Target, a DUF3617 family protein from Pseudomonadota: MLVLLSGGGSEAAGQPSAGAAPDAIQPGRWKVESTLEDGQRQTAYMCVLPEQAASGSFLRGEIAEGCTIERDEVAGGRIDLALRCASEGGGAMTSRMTGSYTATSYRTENAVDLGAGAPMKANVAGTYASATCQDDDFRLTAD

Starting nanobody: EVQLVESGGGLVQAGGSLRLSCVASGITVKFPIAAWYRQPPGNERDWVATIIFVATFYADSVKGRFTVSRDNAKNTLYLQMNSLEPEDTATYYCWDVSRDIWGQGTLVTVSS

Folding the sequences together gives this model.
């Protein structure tokens, strides 16, 4: 359901990590690159709002009634999100996102299972690009 | 109430291309988790492609030929279909997985 991938920037790059890593990533425009198992690569840009960066919600967004969150741990520089979605119309999906983040970067391993065979996998890297978002950047909420 | 509307279907010769659109109305929230499915005549609905934020996944039968993408400013999900084959003939549906909402479908017919 939620952003699984790297939709979110994550929190902390260039921030000190002594003791506890900050839970806030840099708000702004993030470059997100995904690489699938077959080598196919795609790039997109995401806009992380200050509220999302401060709350750690940049990866979660809203959860629709067709999805259940099974794990939701995005804190302390770690990412572990899992969700399951099913539809009366016949669609089904489970997904897992694990990885790490800093104020200006994150990396996740992602697996999606559509109920018919091995999970499909992708690696995603997000890097902070600038303080200003563009109109066509992806956003997790309607802010 | 949120509604999804697919468009862009039609008749095309084998080897051709089409771009399908799925527009969400009634909201400004983009498609964080969305999928395309297709239902060939007389068959069950089959998965085609999924987009989860920036990651895209494709059925083996369409890899390299189809590309799913998103235009956040227009609240629109796209399916670019290249090198179409008669076996791609189907009604194509978009599914907003996050909201569990389906569109009404758009028919694609690929002739030899």
């Amino acid at each position: 359901m939620l952003v699984l991938l790297s939709g979110g920037g994550s929190e902390a790059a260039g921030q000190p990590s002594a003791g506890a890593a900050p839970d806030a990533i840099q708000p702004g425009r993030w470059k997100v690159e995904s690489t699938l198992e077959d080598g196919q690569r795609q790039t997109a840009y995401m806009c992380v709002l200050p509220e999302q960066a401060a709350s750690g919600s940049f990866l979660r967004g809203e959860i629709a009634e067709g999805c259940t969150i099974e794990r939701d741990e995005v804190a302390g520089g770690r990412i572990d999100l899992a969700l399951r979605c099913a539809s009366e119309g016949g669609g089904a999906m489970t997904s897992r996102m694990t990885g790490s983040y800093t104020a200006t970067s994150y990396r996740t391993e992602n697996a999606v299972d559509l109920g018919a065979g091995a999970p499909m996998k992708a690696n995603v890297a997000g890097t902070y690009a600038s303080a200003t978002c563009q109109d066509d950047d992806f956003r997790l909420t309607a802010d | 109430e949120v509604q999804l509307v697919e468009s862009g279907g039609g008749l095309v010769q084998a080897g051709g291309s089409l771009r399908l659109s799925c527009v969400a109305s009634g909201i400004t929230v983009k498609f964080p988790i969305a999928a395309w499915y297709r239902q060939p005549p007389g068959n069950e609905r089959d998965w085609v492609a999924t987009i989860i934020f920036v990651a895209t996944f494709y059925a083996d039968s369409v890899k390299g030929r189809f590309t799913v993408s998103r235009d956040n400013a227009k609240n629109t999900l796209y399916l670019q279909m290249n090198s179409l084959e008669p076996e791609d003939t189907a009604t194509y549906y978009c599914w907003d997985v996050s909201r569990d909402i389906w569109g009404q479908g758009t028919l694609v017919t690929v002739s030899s």

In the starting model, the nanobody's CDR2 covers a hydrophobic strand surface that includes target Val32, Met93, Val112 and Met120. CDR3 lies near target Ala64, Cys85 and Ser87, and framework residues meet the target loop around Phe138. Numbering is sequential along each chain and follows no antibody scheme.

All structures and effects here are computed, and none is confirmed by experiment. Each mutant carries replacements in the nanobody and is compared with the template, the best design so far.

## Mutant 1

Problem: How does Asp100Ser fare against the starting template?

Solution: About equally, by prediction, so the template stays. Asp100 hydrogen-bonds to target Ser87, whereas serine bonds to the backbone of neighbouring Ala86. The pose shifts, and the contacts gained and lost appear to balance.

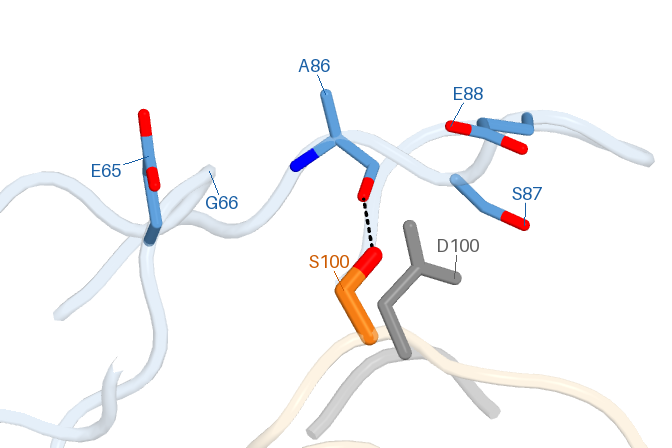
Asp100Ser near target Ala86 and Ser87, with the old side chain gray, the new one orange and target residues blue. In every panel, a dashed line is a polar contact in that particular model; the description keeps to bonds found in a majority of the models.

## Mutant 2

Problem: Phe31Arg, Pro32Ile and Asp100Trp: keep or toss?

Solution: Toss; predicted binding worsens. Arg31 finds no stable partner, while Ile32 meets target Arg60 and Gly61. Trp100 rests on target Cys85 to Ser87 without the old hydrogen bond. The pose shifts and binder Trp95 leaves target Ser87 and Gly91, so the new packing may come at the expense of the old.

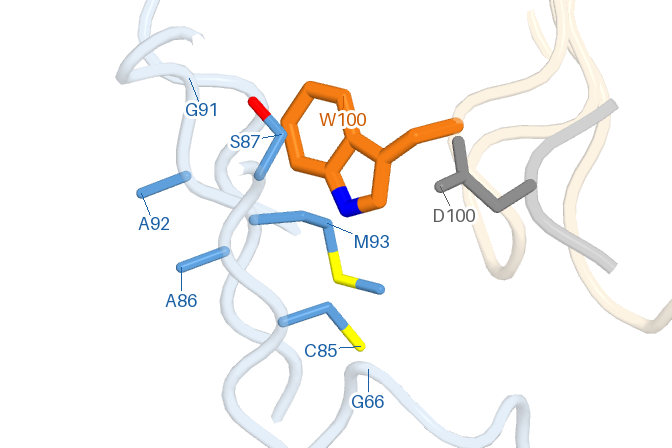
Asp100Trp beside target Cys85, Ala86 and Ser87.

## Mutant 3

Problem: Is Ser98Gly a poorer binder than the template?

Solution: No, it is predicted to be equivalent, and the template stands. The backbone hydrogen bond to target Ala64 fades to a light touch. A new bond from binder Arg45 to the backbone of target Gly89 may compensate.

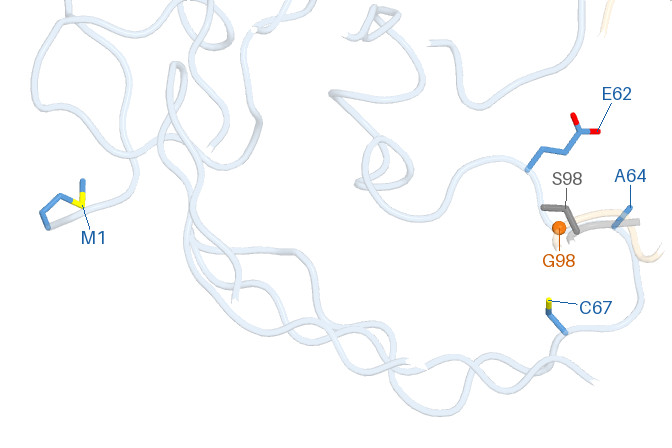
Ser98Gly near target Glu62, Ala64 and Cys67.

## Mutant 4

Problem: Pro32Ile, Val54Thr and Asp100Tyr would impair recognition. True?

Solution: True; predicted recognition is far worse. The mutant has no reliable pose, so contacts cannot explain the result. Threonine may be too polar for target Val32 and Ala44, where binder Val54 sits, but its effect is not isolated.

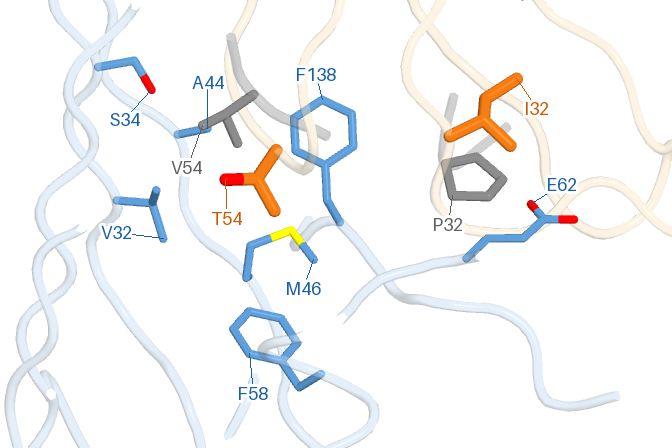
Val54Thr and Pro32Ile with target Val32, Ala44 and Phe138.

## Mutant 5

Problem: Does Pro32Asp improve or worsen binding?

Solution: It improves predicted binding and enters the template. In CDR1, proline only grazes target Phe138. Aspartate lies against target Leu140 and Thr141, hydrogen-bonding to both the backbone and side chain of Thr141. A carboxylate accepts bonds that proline's ring cannot, which plausibly secures this target loop.

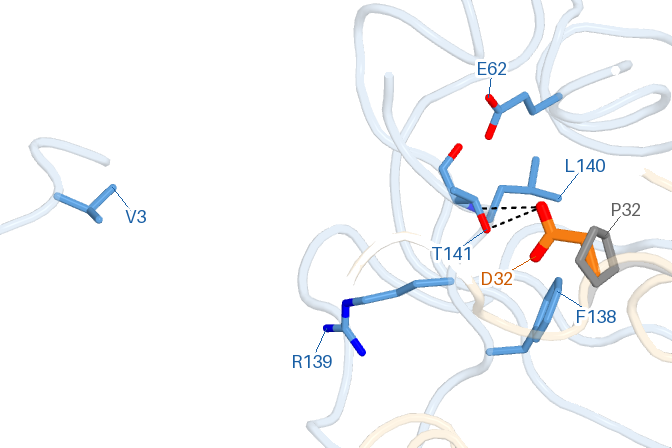
Pro32Asp beside target Phe138, Leu140 and Thr141.

## Mutant 6

Problem: What is the effect of Thr56Lys?

Solution: Neutral, as computed, so it is not adopted here. Threonine in CDR2 hydrogen-bonds to target Gln42, while lysine only brushes target Leu36 and Gln42. Those bonds seem to contribute little.

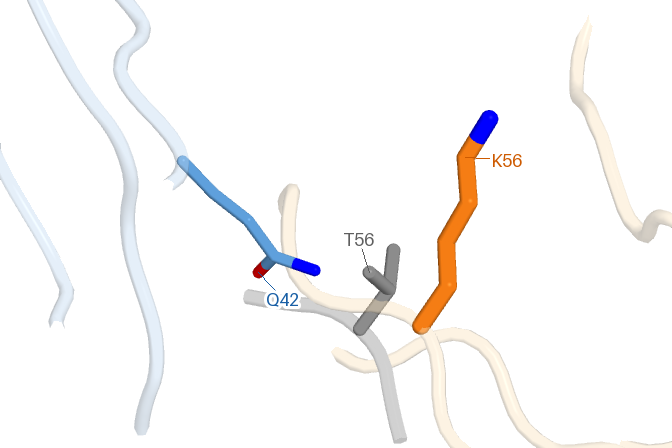
Thr56Lys next to target Gln42.

## Mutant 7

Problem: How do Ile52Lys and Val54Asp fare against the template?

Solution: Far worse in the prediction, with no dependable pose. Binder Ile52 normally covers target Met93 and Val112, and Val54 covers target Val32, Ala44 and Phe138. Burying charges against these nonpolar groups is probably costly, though either replacement could be responsible.

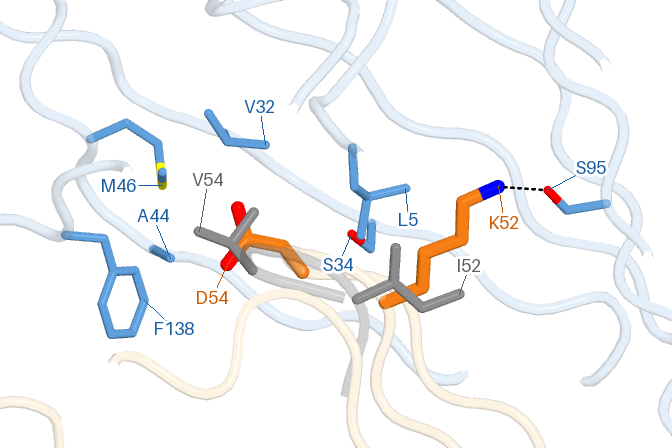
Val54Asp and Ile52Lys with target Val32, Ala44, Met46 and Phe138.

## Mutant 8

Problem: Asp32Asn, Phe53Tyr and Thr56Ile: keep or toss?

Solution: Toss; modelled binding worsens. Asn32 bonds to the backbone of target Leu140 but gives up Thr141. Tyr53 trades target Leu59 and Arg60 for N-terminal leucines and a bond to the Glu62 backbone. Ile56 keeps only its backbone bond to target Gln42. Losing Thr141 is one plausible cause.

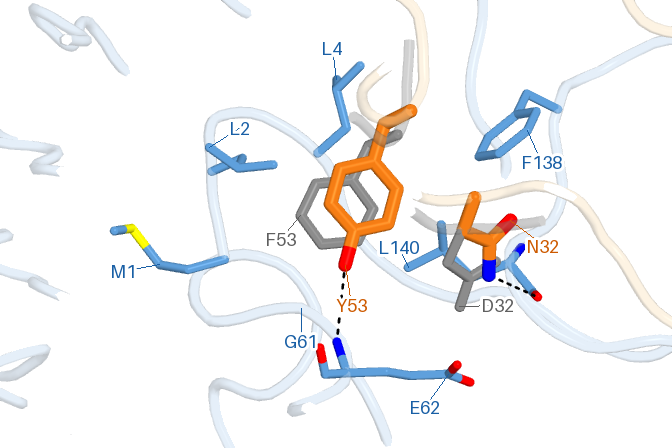
Phe53Tyr and Asp32Asn near target Glu62, Phe138 and Leu140.

## Mutant 9

Problem: Do Lys30Asn, Ala55Thr and Thr56Lys make a poorer binder?

Solution: No, a far better one by prediction, and all three join the template. Lys30 scarcely reaches target Thr141, whereas Asn30 bonds to the backbones of target Arg139 and Leu140 and, through its own backbone, to Thr141. Thr55 adds a bond to target Ser34 that alanine's methyl cannot make. Lys56 retains a backbone bond to target Gln42. Since Thr56Lys alone is neutral, the two short polar side chains are the likelier contributors.

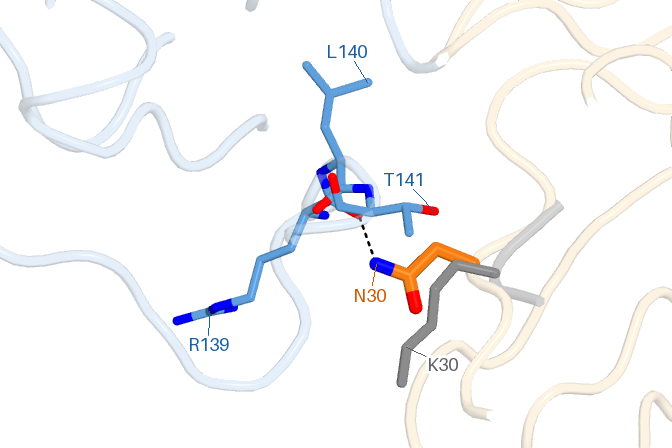
Lys30Asn beside target Arg139, Leu140 and Thr141.

## Mutant 10

Problem: Thr55Ser with Phe57Trp would impair recognition. True?

Solution: True; computed recognition falls sharply. Serine keeps the bond to target Ser34, and tryptophan still meets target Val112, Met120 and Ala122, losing only Leu36. These modest contact changes do not explain so large a drop.

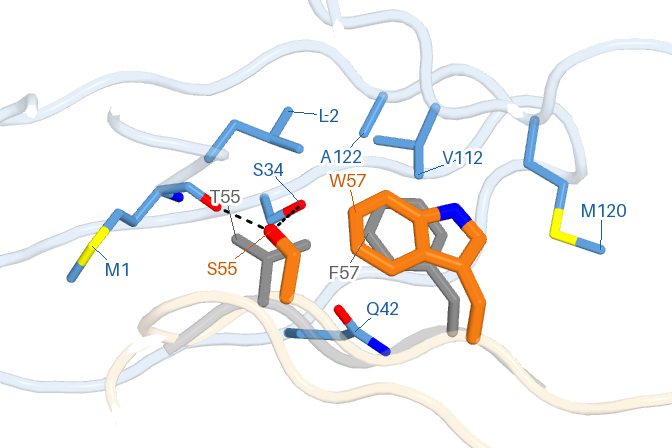
Phe57Trp and Thr55Ser with target Ser34, Val112, Met120 and Ala122.

## Mutant 11

Problem: Do Phe53Tyr and Arg99Trp improve or worsen binding?

Solution: Neither; the prediction looks neutral, and the template stays. Tyrosine preserves most of phenylalanine's packing. Position 99 exchanges a salt bridge with target Glu62 for contact with target Ala64, suggesting that the charge pair is dispensable.

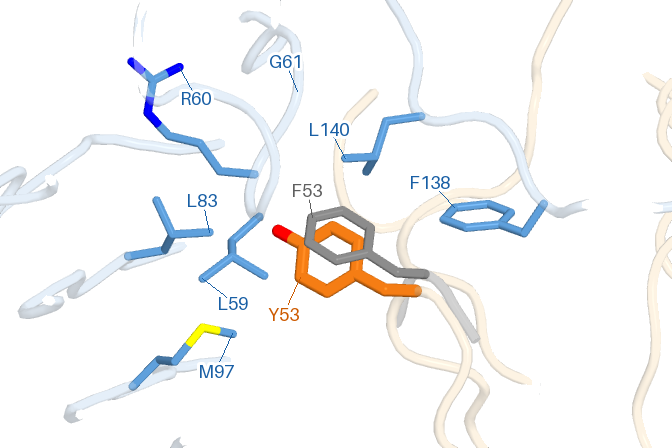
Phe53Tyr among target Leu59, Arg60, Phe138 and Leu140.

## Mutant 12

Problem: What is the effect of Asp32Gly, Ala55 restored by Thr55Ala, and Tyr58Phe?

Solution: Strongly negative for predicted binding. Glycine loses aspartate's bonds to target Glu62 and Thr141, and alanine loses the bond to target Ser34. Position 58 only skims target Met120 with either ring, so the missing hydrogen bonds are the likelier cause.

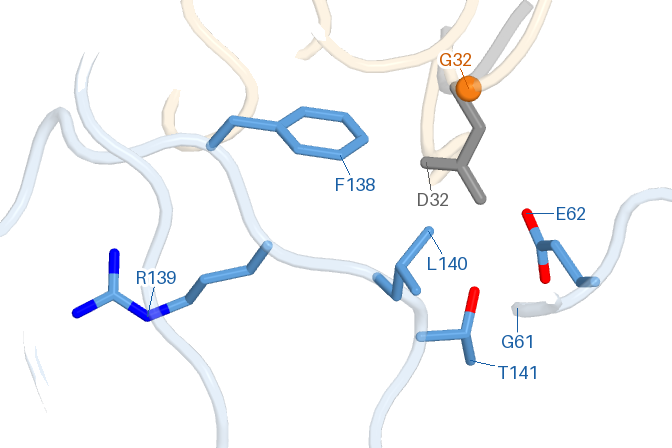
Asp32Gly near target Glu62, Leu140 and Thr141.

## Mutant 13

Problem: How do Phe53Tyr and Arg99His compare with the template?

Solution: They fare about equally in the model and are not carried forward. Tyr53 hydrogen-bonds to the backbones of target Leu59 and Arg60 in place of packing there. His99 replaces the salt bridge to target Glu62 with a hydrogen bond. The exchanges bring no evident net gain.

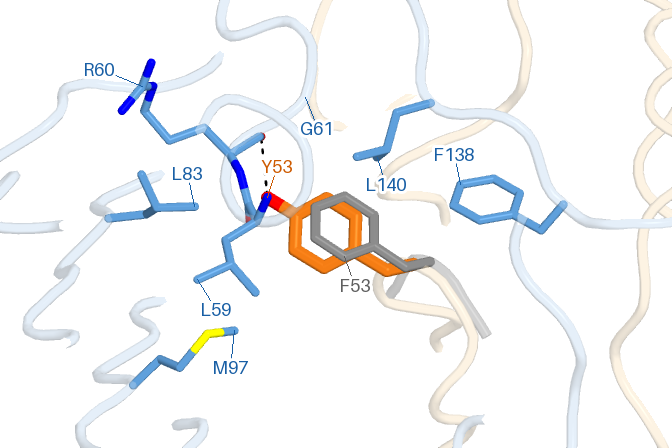
Phe53Tyr with target Leu59, Arg60, Gly61 and Phe138.

## Mutant 14

Problem: Asn30Asp, Val54Ile and Ser98Gly: keep or toss?

Solution: Toss; binding is expected to worsen. Asp30 holds target Thr141 but loses the backbones of Arg139 and Leu140, perhaps because a carboxylate cannot donate hydrogen bonds as an amide does. Ile54 keeps valine's partners, while Gly98 loses bonds to target Glu62 and Ala64. Any of the three may contribute.

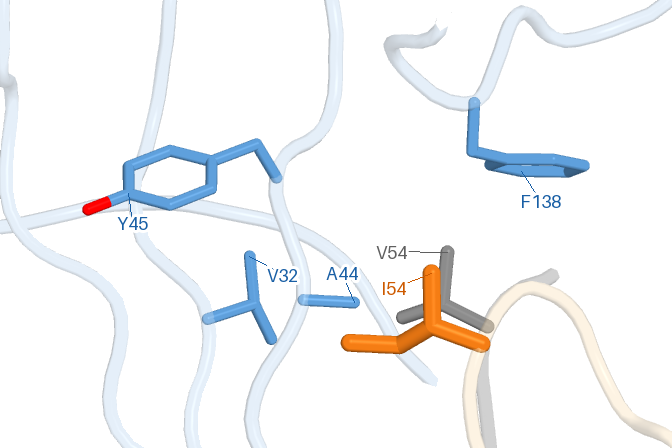
Val54Ile against target Val32, Ala44 and Phe138.

## Mutant 15

Problem: Is the Val29Thr and Val97Ile mutant a poorer binder?

Solution: No, it is predicted to be better and becomes the template. Thr29 lightly touches target Thr141, where valine has no lasting contact. Ile97 rests on target Cys85 as valine does, possibly filling the space more fully. The contacts do not show which replacement helps.

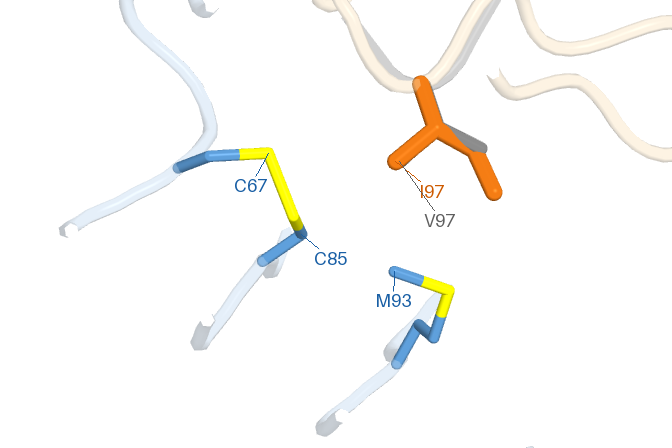
Val97Ile near target Cys67, Cys85 and Met93.

## Mutant 16

Problem: Phe53Tyr alone would impair recognition. True?

Solution: Not true; predicted recognition holds steady, and the template is unchanged. Tyrosine adds contact with target Met97 and a bond to the backbone of target Arg60, but leaves Gly61. The hydroxyl appears tolerated without being useful.

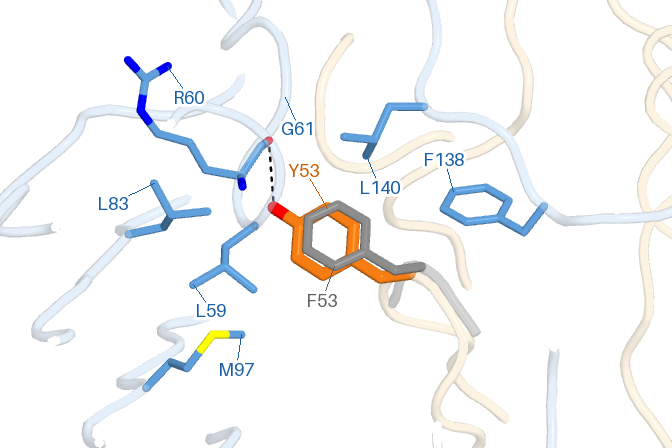
Phe53Tyr among target Arg60, Met97, Phe138 and Leu140.

## Mutant 17

Problem: Does Phe53Val improve or worsen binding?

Solution: It improves modelled binding and is carried forward. Valine keeps target Leu59, Arg60, Phe138 and Leu140, loses Gly61 and gains Met46. Since tyrosine only matches phenylalanine, a compact branched side chain may fit this largely hydrophobic pocket better than a ring.

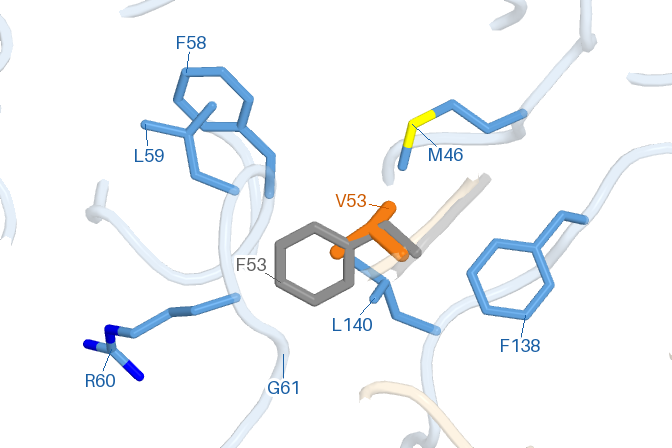
Phe53Val among target Met46, Leu59, Phe138 and Leu140.

## Mutant 18

Problem: What is the effect of Trp95Phe with Ser98His?

Solution: Strongly negative, as computed. Trp95 lies across target Ser87, Gly91 and Ala92, whereas phenylalanine makes no consistent contact. His98 swaps a backbone bond with target Gly66 for contacts at Ile63 and Ala64. The pose shifts, and binder Asn30 loses target Leu140. The smaller ring at 95, the added bulk at 98 or both may be responsible.

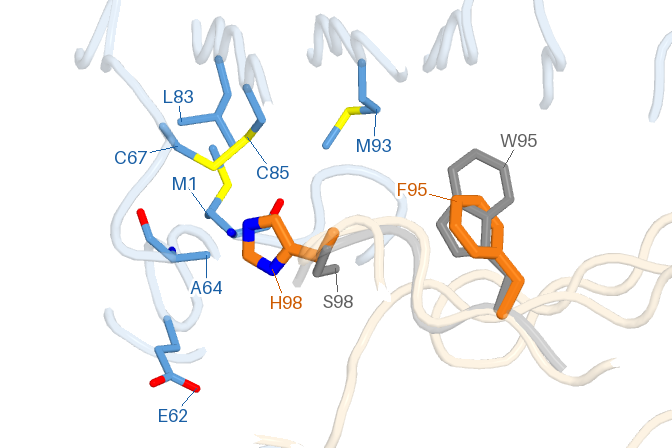
Ser98His and Trp95Phe near target Ala64, Cys85 and Met93, with the old binder laid onto the new pose.

## What the target wants

The best design is mutant 17, predicted to bind far better than the start: EVQLVESGGGLVQAGGSLRLSCVASGITTNFDIAAWYRQPPGNERDWVATIIVVTKFYADSVKGRFTVSRDNAKNTLYLQMNSLEPEDTATYYCWDISRDIWGQGTLVTVSS

It carries Val29Thr, Lys30Asn, Pro32Asp, Phe53Val, Ala55Thr, Thr56Lys and Val97Ile, and its interface is modelled with confidence.

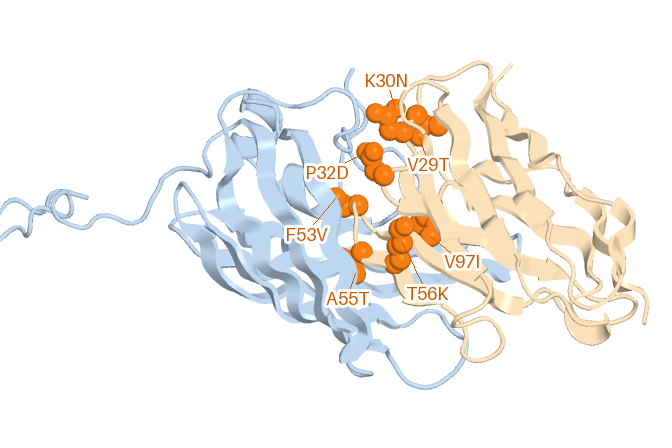
The final complex, with the target pale blue, the binder pale orange and side chains that differ from the start as orange spheres.

The predictions favor short hydrogen-bonding side chains facing target Arg139 to Thr141: aspartate at binder position 32 and, on evidence from combined replacements, asparagine at 30. Threonine at 55, facing target Ser34, has similarly indirect support.

Against the target's hydrophobic surface, they favor compact nonpolar residues at binder positions 52 to 54, notably valine at 53, with Phe57 alongside. Binder Trp95, Ile97 and Trp102 cover the target stretch from Cys85 to Ala92. Binder positions 56, 99 and 100 tolerate some change.

The predictions argue against charges at 52 and 54, stripping the polar groups from 32 and 55, and the pairs Thr55Ser with Phe57Trp and Trp95Phe with Ser98His. Each of these warnings rests on replacements made together.